# Nanobody mutations at the interface with a heavy-metal-associated domain

The starting design is a nanobody (VHH) that sets its three binding loops, CDR1 to CDR3, against a helix and neighbouring loops of a heavy-metal-associated domain-containing protein from Thermotogota. All structures and binding outcomes here are computed, not measured.

Target sequence: MADQSEVKVPDMSCNHCVKRISNALKEGGIETFHIDLEKKEVRVNTTQLREVLHILEKIDYPGSVSK

Starting nanobody: QVQLVESGGGLVQAGGSLRLSCAVSGRISLTYATGWFRQAPGKEREFVATIRYLTGRTLYADSVKGRFTISRDTAKNMVFLQMNSLKIEDTALYYCAVSEQASRKWRVSEKDYAYWGQGTQVTVSS

The predicted pose of the binder on its target:
């Protein structure tokens, strides 16, 4: 399958945050993603990583690539 | 790990300009933000400017707003600090640094940065 990237989102702290992030990604055309609230991570296709990072910053949930 | 090398420092007259460069290498994917700090003799190292590497958003210390511009070239893995209208008070050892983790809070503290260069000297004379 396509390569995926893990994005750490430290400010994602509740289910409301998950809904906001999910909705923003969908509205931005990111159809394939997984959100893990416990780990505060979003998994996305690597080809869409820059778009995802821009979307996350716009909604004030900035992200960075996980180690 | 990430390695940083600053360059572009030197001696310049007050009112002049210099452009500092920071070459970023190693695991560049770990870079969230790159900042510039400076340390004058006998003083604490202080925040100058920071840029969120992929999105390009910036923040400046009040003392340099309107005179300094931070920018980056993601193709070359470089961050720059254009310093205009230099003052004697800008004399310092300038460091670039990298922060790995995203945060709503701007990365303005030394403790926010995990990787540091060796510094490049800027000396402003009258």
């Amino acid at each position: 399958m396509a390569d995926q990237s893990e994005v750490k989102v430290p400010d994602m702290s509740c289910n409301h945050c998950v809904k906001r992030i999910s909705n923003a990604l969908k509205e931005g055309g990111i159809e394939t993603f997984h959100i893990d609230l416990e780990k505060k991570e979003v998994r996305v296709n690597t080809t869409q990583l820059r778009e995802v990072l821009h979307i996350l910053e716009k909604i004030d949930y900035p992200g960075s690539v996980s180690k | 790990q990430v390695q940083l090398v600053e360059s572009g420092g030197g001696l310049v007259q007050a009112g002049g300009s210099l452009r500092l460069s920071c070459a970023v290498s190693g695991r560049i994917s770990l870079t969230y933000a790159t900042g510039w700090f400076r340390q004058a003799p006998g003083k604490e190292r202080e925040f100058v400017a920071t840029i969120r590497y992929l999105t390009g958003r910036t923040l400046y210390a009040d003392s340099v707003k309107g005179r300094f511009t931070i920018s980056r070239d993601t193709a070359k893995n470089m961050v720059f600090l254009q310093m205009n209208s230099l003052k004697i008070e800008d004399t310092a050892l300038y460091y670039c640094a990298v922060s790995e983790q995203a945060s709503r809070k701007w990365r303005v503290s030394e403790k926010d940065y995990a990787y540091w260069g060796q510094g490049t000297q800027v000396t402003v004379s009258s």

Numbering is sequential along each chain and follows no antibody scheme. In CDR2, R52 and R57 form salt bridges with target E57, T55 rests against that glutamate, and L54 meets target R50 and L53. CDR1 residue Y32 lies against target P62. In CDR3, E100 and A102 make backbone hydrogen bonds to target S64, while R104 engages target D11, D60, Y61 and P62.

## S29R/R52E/R57H

After S29R/R52E/R57H, the binder is predicted to lose affinity relative to the starting design. The mutant cannot be placed reliably. It removes both arginines that pair with target E57 and puts a like charge nearby, a plausible cost, although S29R may also contribute.

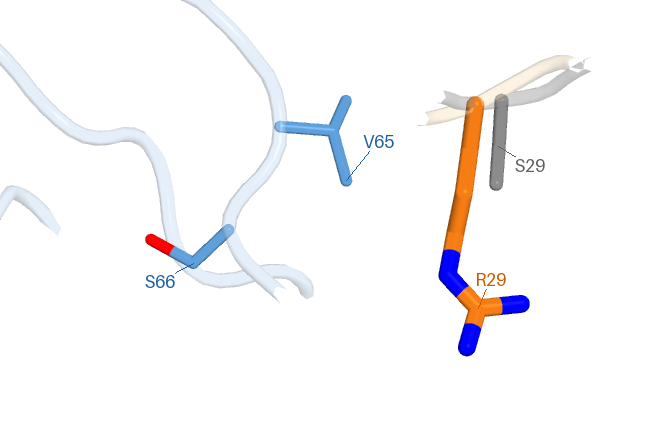
S29R is overlaid on the earlier pose near target V65 and S66, with the old side chain gray, the new one orange and target residues blue. Throughout, dashed lines are the polar contacts of just the one model drawn; the text goes by what most predictions agree on, which may be fewer bonds.

## E100L

E100L is expected to leave the complex about as stable as before, and is not kept. Leucine preserves the hydrogen bond to target S64, which needs only the backbone. Binder R57 loses its salt bridge to target E57 without evident net cost.

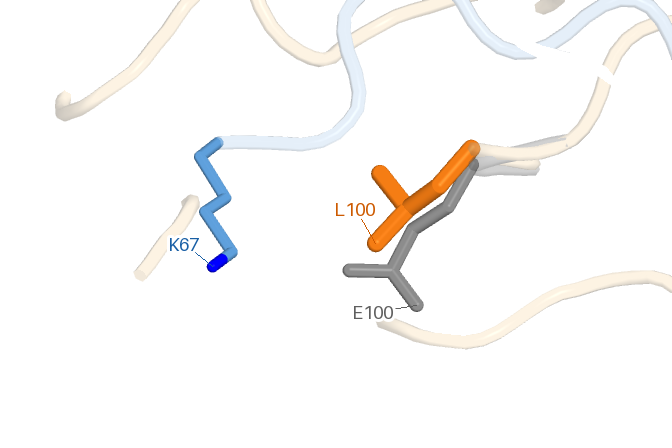
E100L is shown with target K67.

## Y32R/L54I/R57V

The predicted result of Y32R/L54I/R57V is poorer binding. No dependable pose emerges. The binder gives up the ring against target P62 and a charge partner for target E57, and reshapes its contact with the helix; these effects cannot be separated.

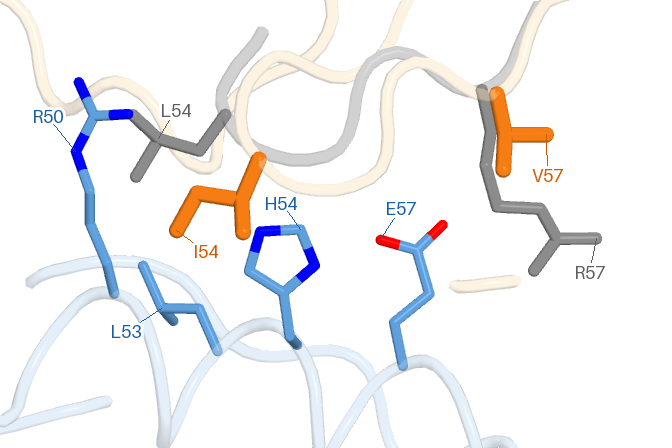
L54I and R57V are overlaid on the earlier pose beside target R50, L53, H54 and E57.

## T34V/S99L

With T34V/S99L, the binder gains modelled affinity and becomes the running best. Neither position, in CDR1 and CDR3 respectively, holds a steady target contact before or after, and binder R104 loses its contacts with target Y61, so the interface does not explain the gain. The more hydrophobic side chains may support the loops from within.

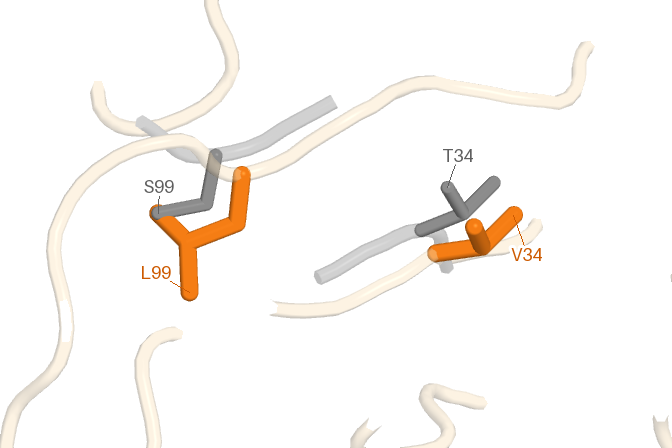
T34V and S99L are shown with no target residue close enough to draw.

## T55S

T55S is expected to strengthen the complex and is carried forward with T34V/S99L. Threonine at this CDR2 position only rests against target E57, whereas serine also hydrogen-bonds to it. Losing the methyl group may let the hydroxyl approach the carboxylate more easily. In this running best, binder Y32 also hydrogen-bonds to target E57, and binder R104 again contacts target Y61.

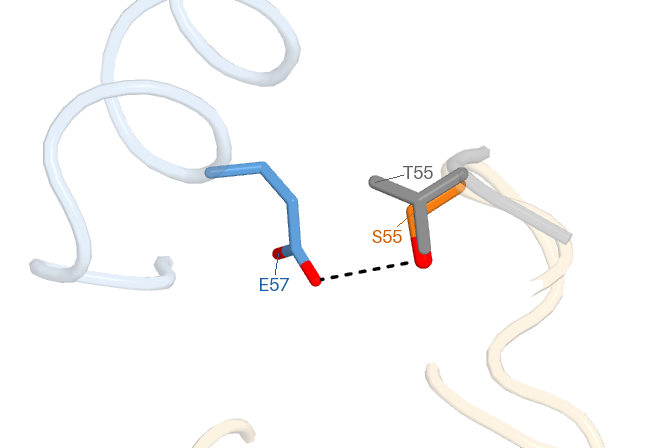
T55S is shown with target E57.

## Y53M/E100L

For Y53M/E100L, the prediction is poorer binding than the running best. Binder position 53 has no steady target contact either way. Position 100 loses its backbone bond to target S64 and the salt bridge it has acquired with target K67, while binder Y32 and R104 lose some packing. Since E100L alone is neutral in the starting design, Y53 may help shape the binding surface indirectly.

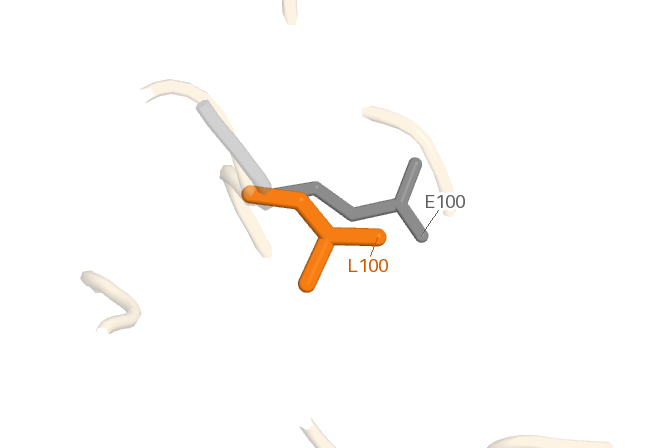
E100L is shown with the old binder laid onto the new pose and no target residue within drawing range.

## L54A/E100R

After L54A/E100R, computed affinity falls below the running best. Binder L54 lies against target L53 and H54, but alanine only grazes the histidine, suggesting a cost in lost packing. Binder R100 keeps the backbone bond to target S64 but cannot pair with target K67. A new hydrogen bond from binder R27 to that lysine's backbone does not compensate.

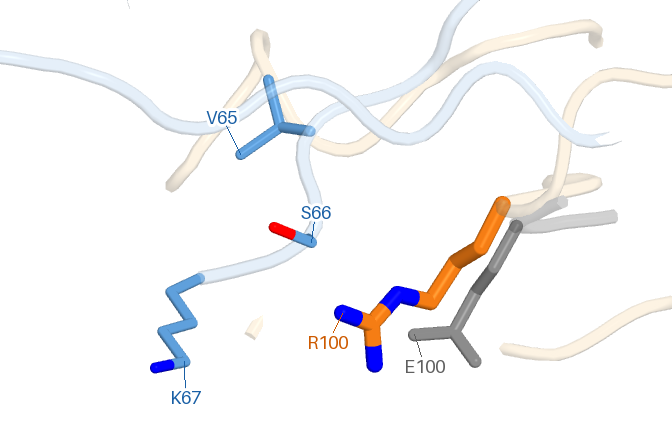
E100R is shown with target V65, S66 and K67.

## L54I/S55D/A102I

L54I/S55D/A102I is expected to weaken the complex greatly. With no reliable pose, the causes are inferred. Aspartate brings negative charge beside target E57, and isoleucine may crowd the spot where binder A102 fits against target P62, G63 and S64.

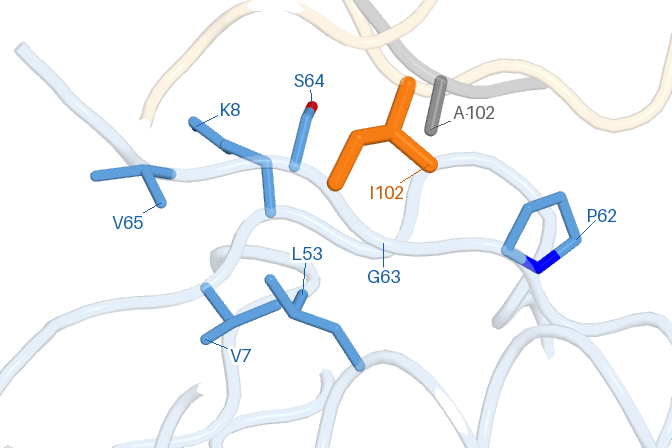
A102I is overlaid on the earlier pose among target residues including P62, G63 and S64.

## Y32P/E100D/R104L

The modelled outcome of Y32P/E100D/R104L is much poorer binding. Binder P32 touches target S64 in place of E57 and P62, and binder D100 loses the bonds to target S64 and K67. Binder L104 retains the backbone bond to target D11 but cannot reproduce arginine's polar bonds to target D60 and Y61. New packing by binder L30 and R52 does not offset these losses.

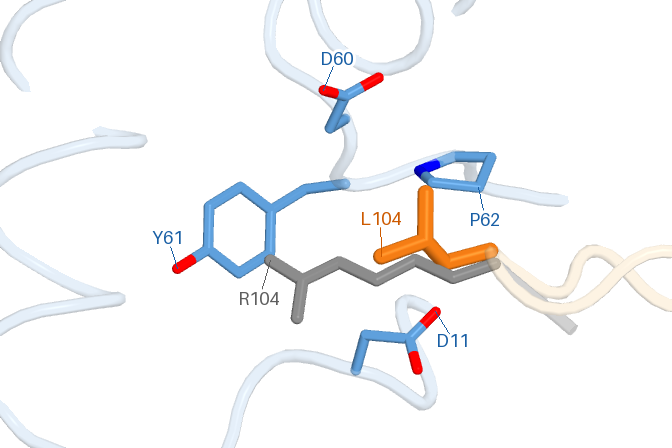
R104L is shown with target D11, D60, Y61 and P62.

## Y32F/S103N/R104E

After Y32F/S103N/R104E, the binder shows a large predicted loss of affinity, and its placement is uncertain. Phenylalanine lacks the hydroxyl that bonds to target E57, and glutamate would probably be repelled by target D11 and D60. Binder S103 has only glancing contacts to lose.

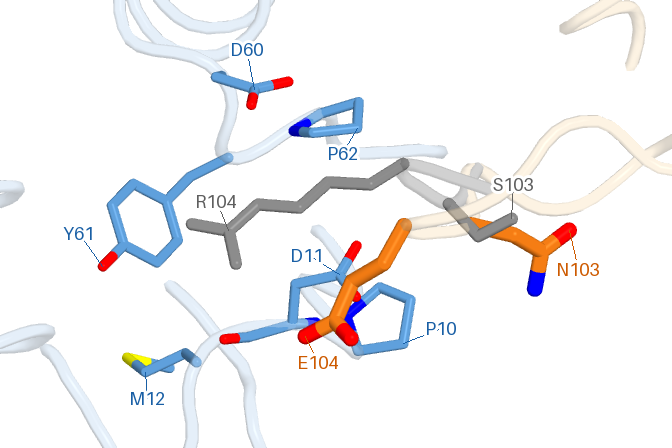
R104E and S103N are overlaid on the earlier pose near target D11, D60, Y61 and P62.

## Y32L/L54I

Y32L/L54I is expected to weaken the complex sharply. Isoleucine still meets target L53 and H54, but binder L32 loses target E57 and P62 and only brushes G63. In CDR3, both backbone bonds to target S64 disappear. This pattern suggests that the tyrosine helps seat the neighbouring loop, although neither mutation is tested alone.

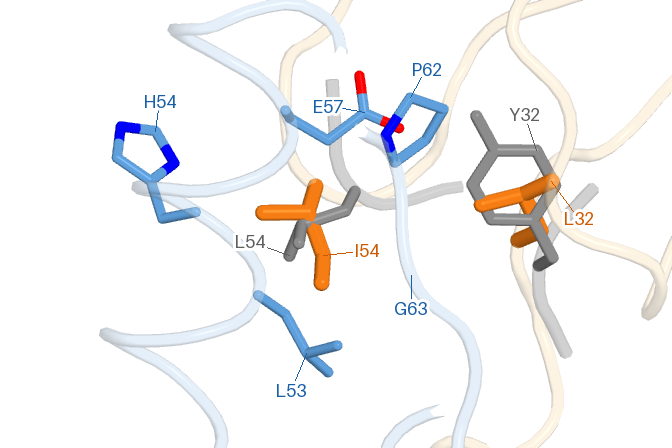
L54I and Y32L are shown with target L53, H54, E57, P62 and G63.

## S55T/E100L

The prediction for S55T/E100L is far poorer binding, with no trustworthy pose. Restoring threonine reverses the earlier favourable mutation beside target E57, and leucine removes the charge that pairs with target K67. The reversal probably contributes, but the size of the loss is unexplained.

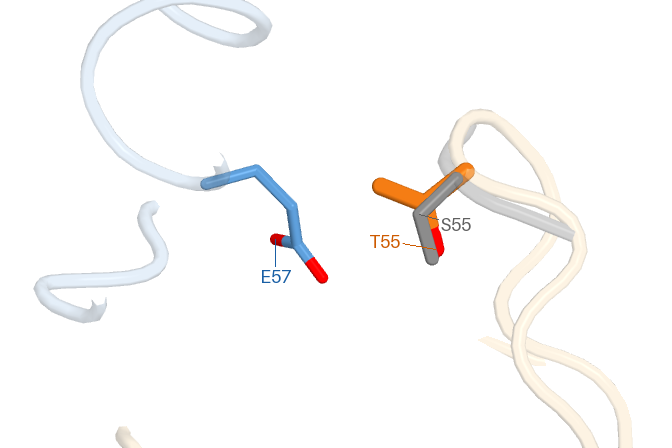
S55T is overlaid on the earlier pose beside target E57.

## S29D/E100L/R107A

With S29D/E100L/R107A, predicted affinity rises, and all three mutations join the running best. Binder position 29 still only skims target V65, and position 107 has no steady contact either way. Binder L100 keeps the backbone bond to target S64 while giving up the salt bridge to K67. That bridge thus appears dispensable, but the contacts do not account for the gain.

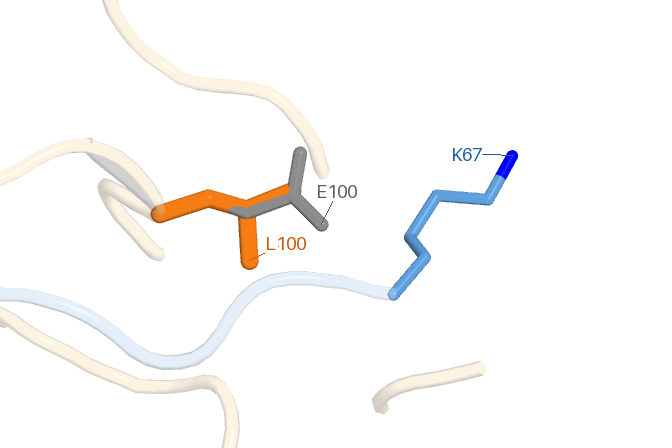
E100L is shown beside target K67.

## Y32R/R104K

Y32R/R104K is expected to give a much weaker complex than the new running best, and no pose is well supported. Lysine keeps the positive charge but lacks arginine's flat, branched hydrogen-bonding group, which may be needed to span target D60 and Y61. Losing binder Y32 could equally explain the result.

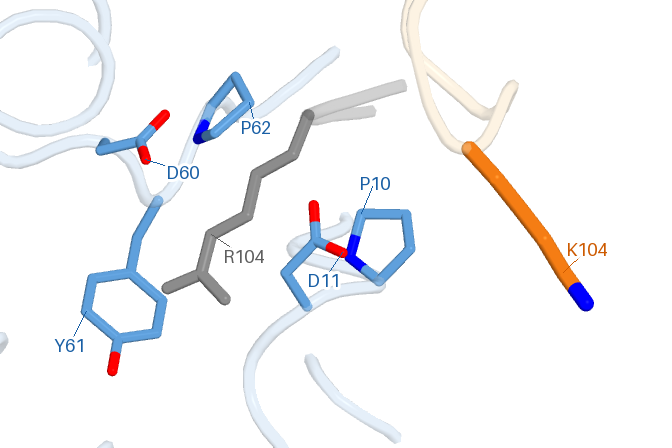
R104K is overlaid on the earlier pose near target P10, D11, D60, Y61 and P62.

## L54Y/A102T

The computed result of L54Y/A102T is much poorer binding. The mutant has no settled placement. Both mutations enlarge side chains already in contact with the target, and a branched threonine may push the CDR3 backbone away from target S64.

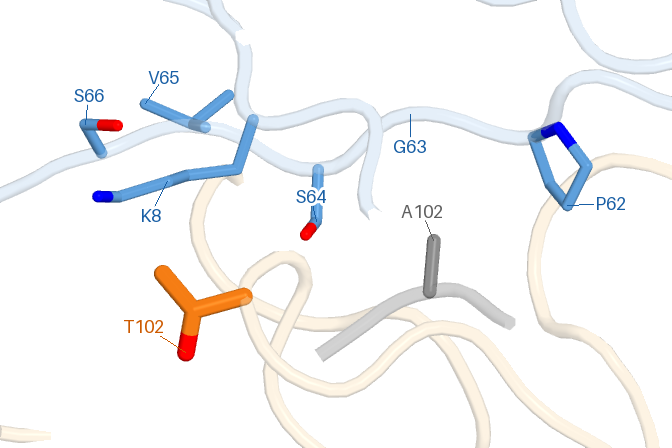
A102T is overlaid on the earlier pose beside target K8 and P62 through S66.

## L54F/S55T/Q101E

After L54F/S55T/Q101E, modelled affinity drops far below the running best. Binder F54 contacts target R50, L53 and H54, and binder T55 touches target H54 as well as E57. However, position 101 leaves target P10, binder Y32 loses packing with target E57, and binder R104 loses its hydrogen bond to target Y61. The bulkier CDR2 may gain helix contact at the expense of the other loops.

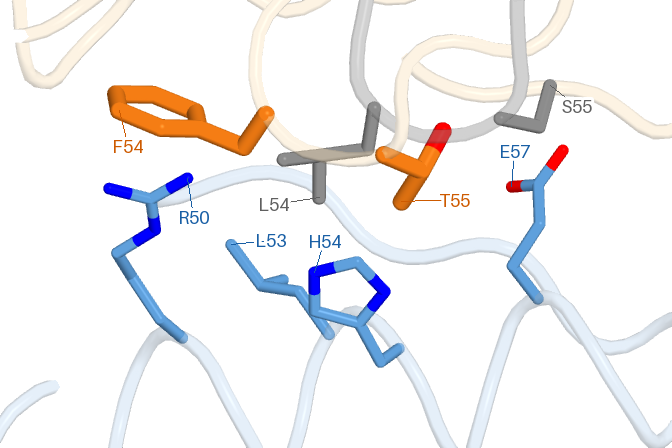
L54F and S55T are shown with target R50, L53, H54 and E57.

## R104Y

R104Y is expected to weaken the complex severely, and the mutant cannot be positioned with confidence. This single mutation isolates the arginine's importance. Tyrosine offers bulk and a hydroxyl but no positive charge, so it probably suits the acidic site at target D11 and D60 poorly.

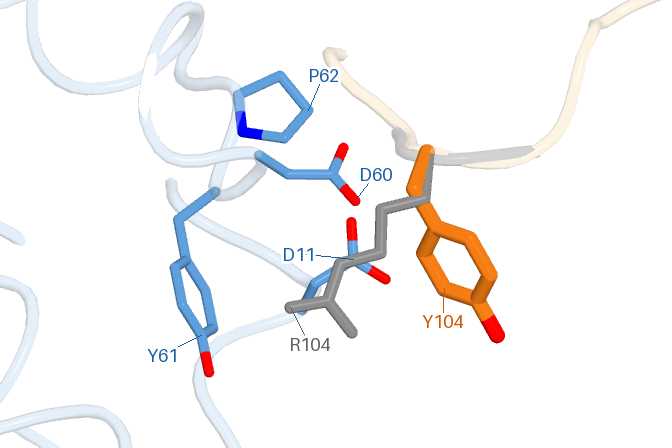
R104Y is overlaid on the earlier pose with target D11, D60, Y61 and P62.

## L30Q/Y32V/A102W

For L30Q/Y32V/A102W, the prediction is far poorer binding, without a dependable pose. Glutamine makes the contact with target V65 polar, valine cannot hydrogen-bond to target E57 through its side chain, and tryptophan is probably too large for the space beside target G63. Any of these could contribute.

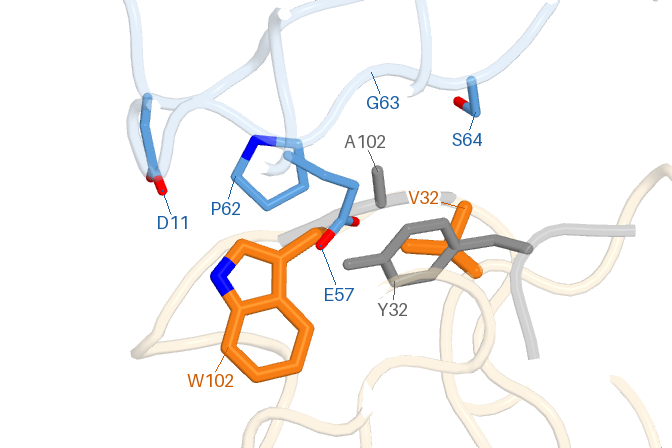
A102W and Y32V are shown with target D11, E57, P62, G63 and S64.

## S29D/T34V/T55S/S99L/E100L/R107A

The best design overall carries these six mutations. It is predicted to bind far better than the starting design, with moderate confidence in the modelled interface.

Final nanobody: QVQLVESGGGLVQAGGSLRLSCAVSGRIDLTYAVGWFRQAPGKEREFVATIRYLSGRTLYADSVKGRFTISRDTAKNMVFLQMNSLKIEDTALYYCAVLLQASRKWAVSEKDYAYWGQGTQVTVSS

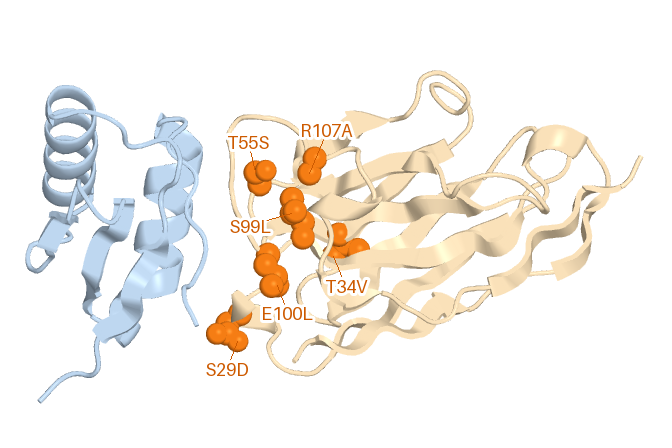
The whole final complex is shown with the target pale blue, the binder pale orange and side chains that differ from the start as orange spheres.

## What this target wants from a binder

The predictions favour arginine at binder position 104, where it pairs with target D60 and contacts D11, Y61 and P62. They also favour tyrosine at binder position 32, spanning target E57 and P62, a small alanine at 102 against the target's P62 to S64 loop, and leucine at 54 against the helix, although the evidence for these three comes from combined mutations. At binder position 55, serine is preferred to threonine, even though its hydrogen bond to target E57 is absent from the final model.

Binder position 100 bonds to target S64 through its backbone and can accept leucine in some combinations. The hydrophobic binder pair V34 and L99 is favoured despite making no steady target contact. The predictions argue against replacing binder R104 or Y32, enlarging binder A102, or placing acidic side chains beside target E57, D11 and D60.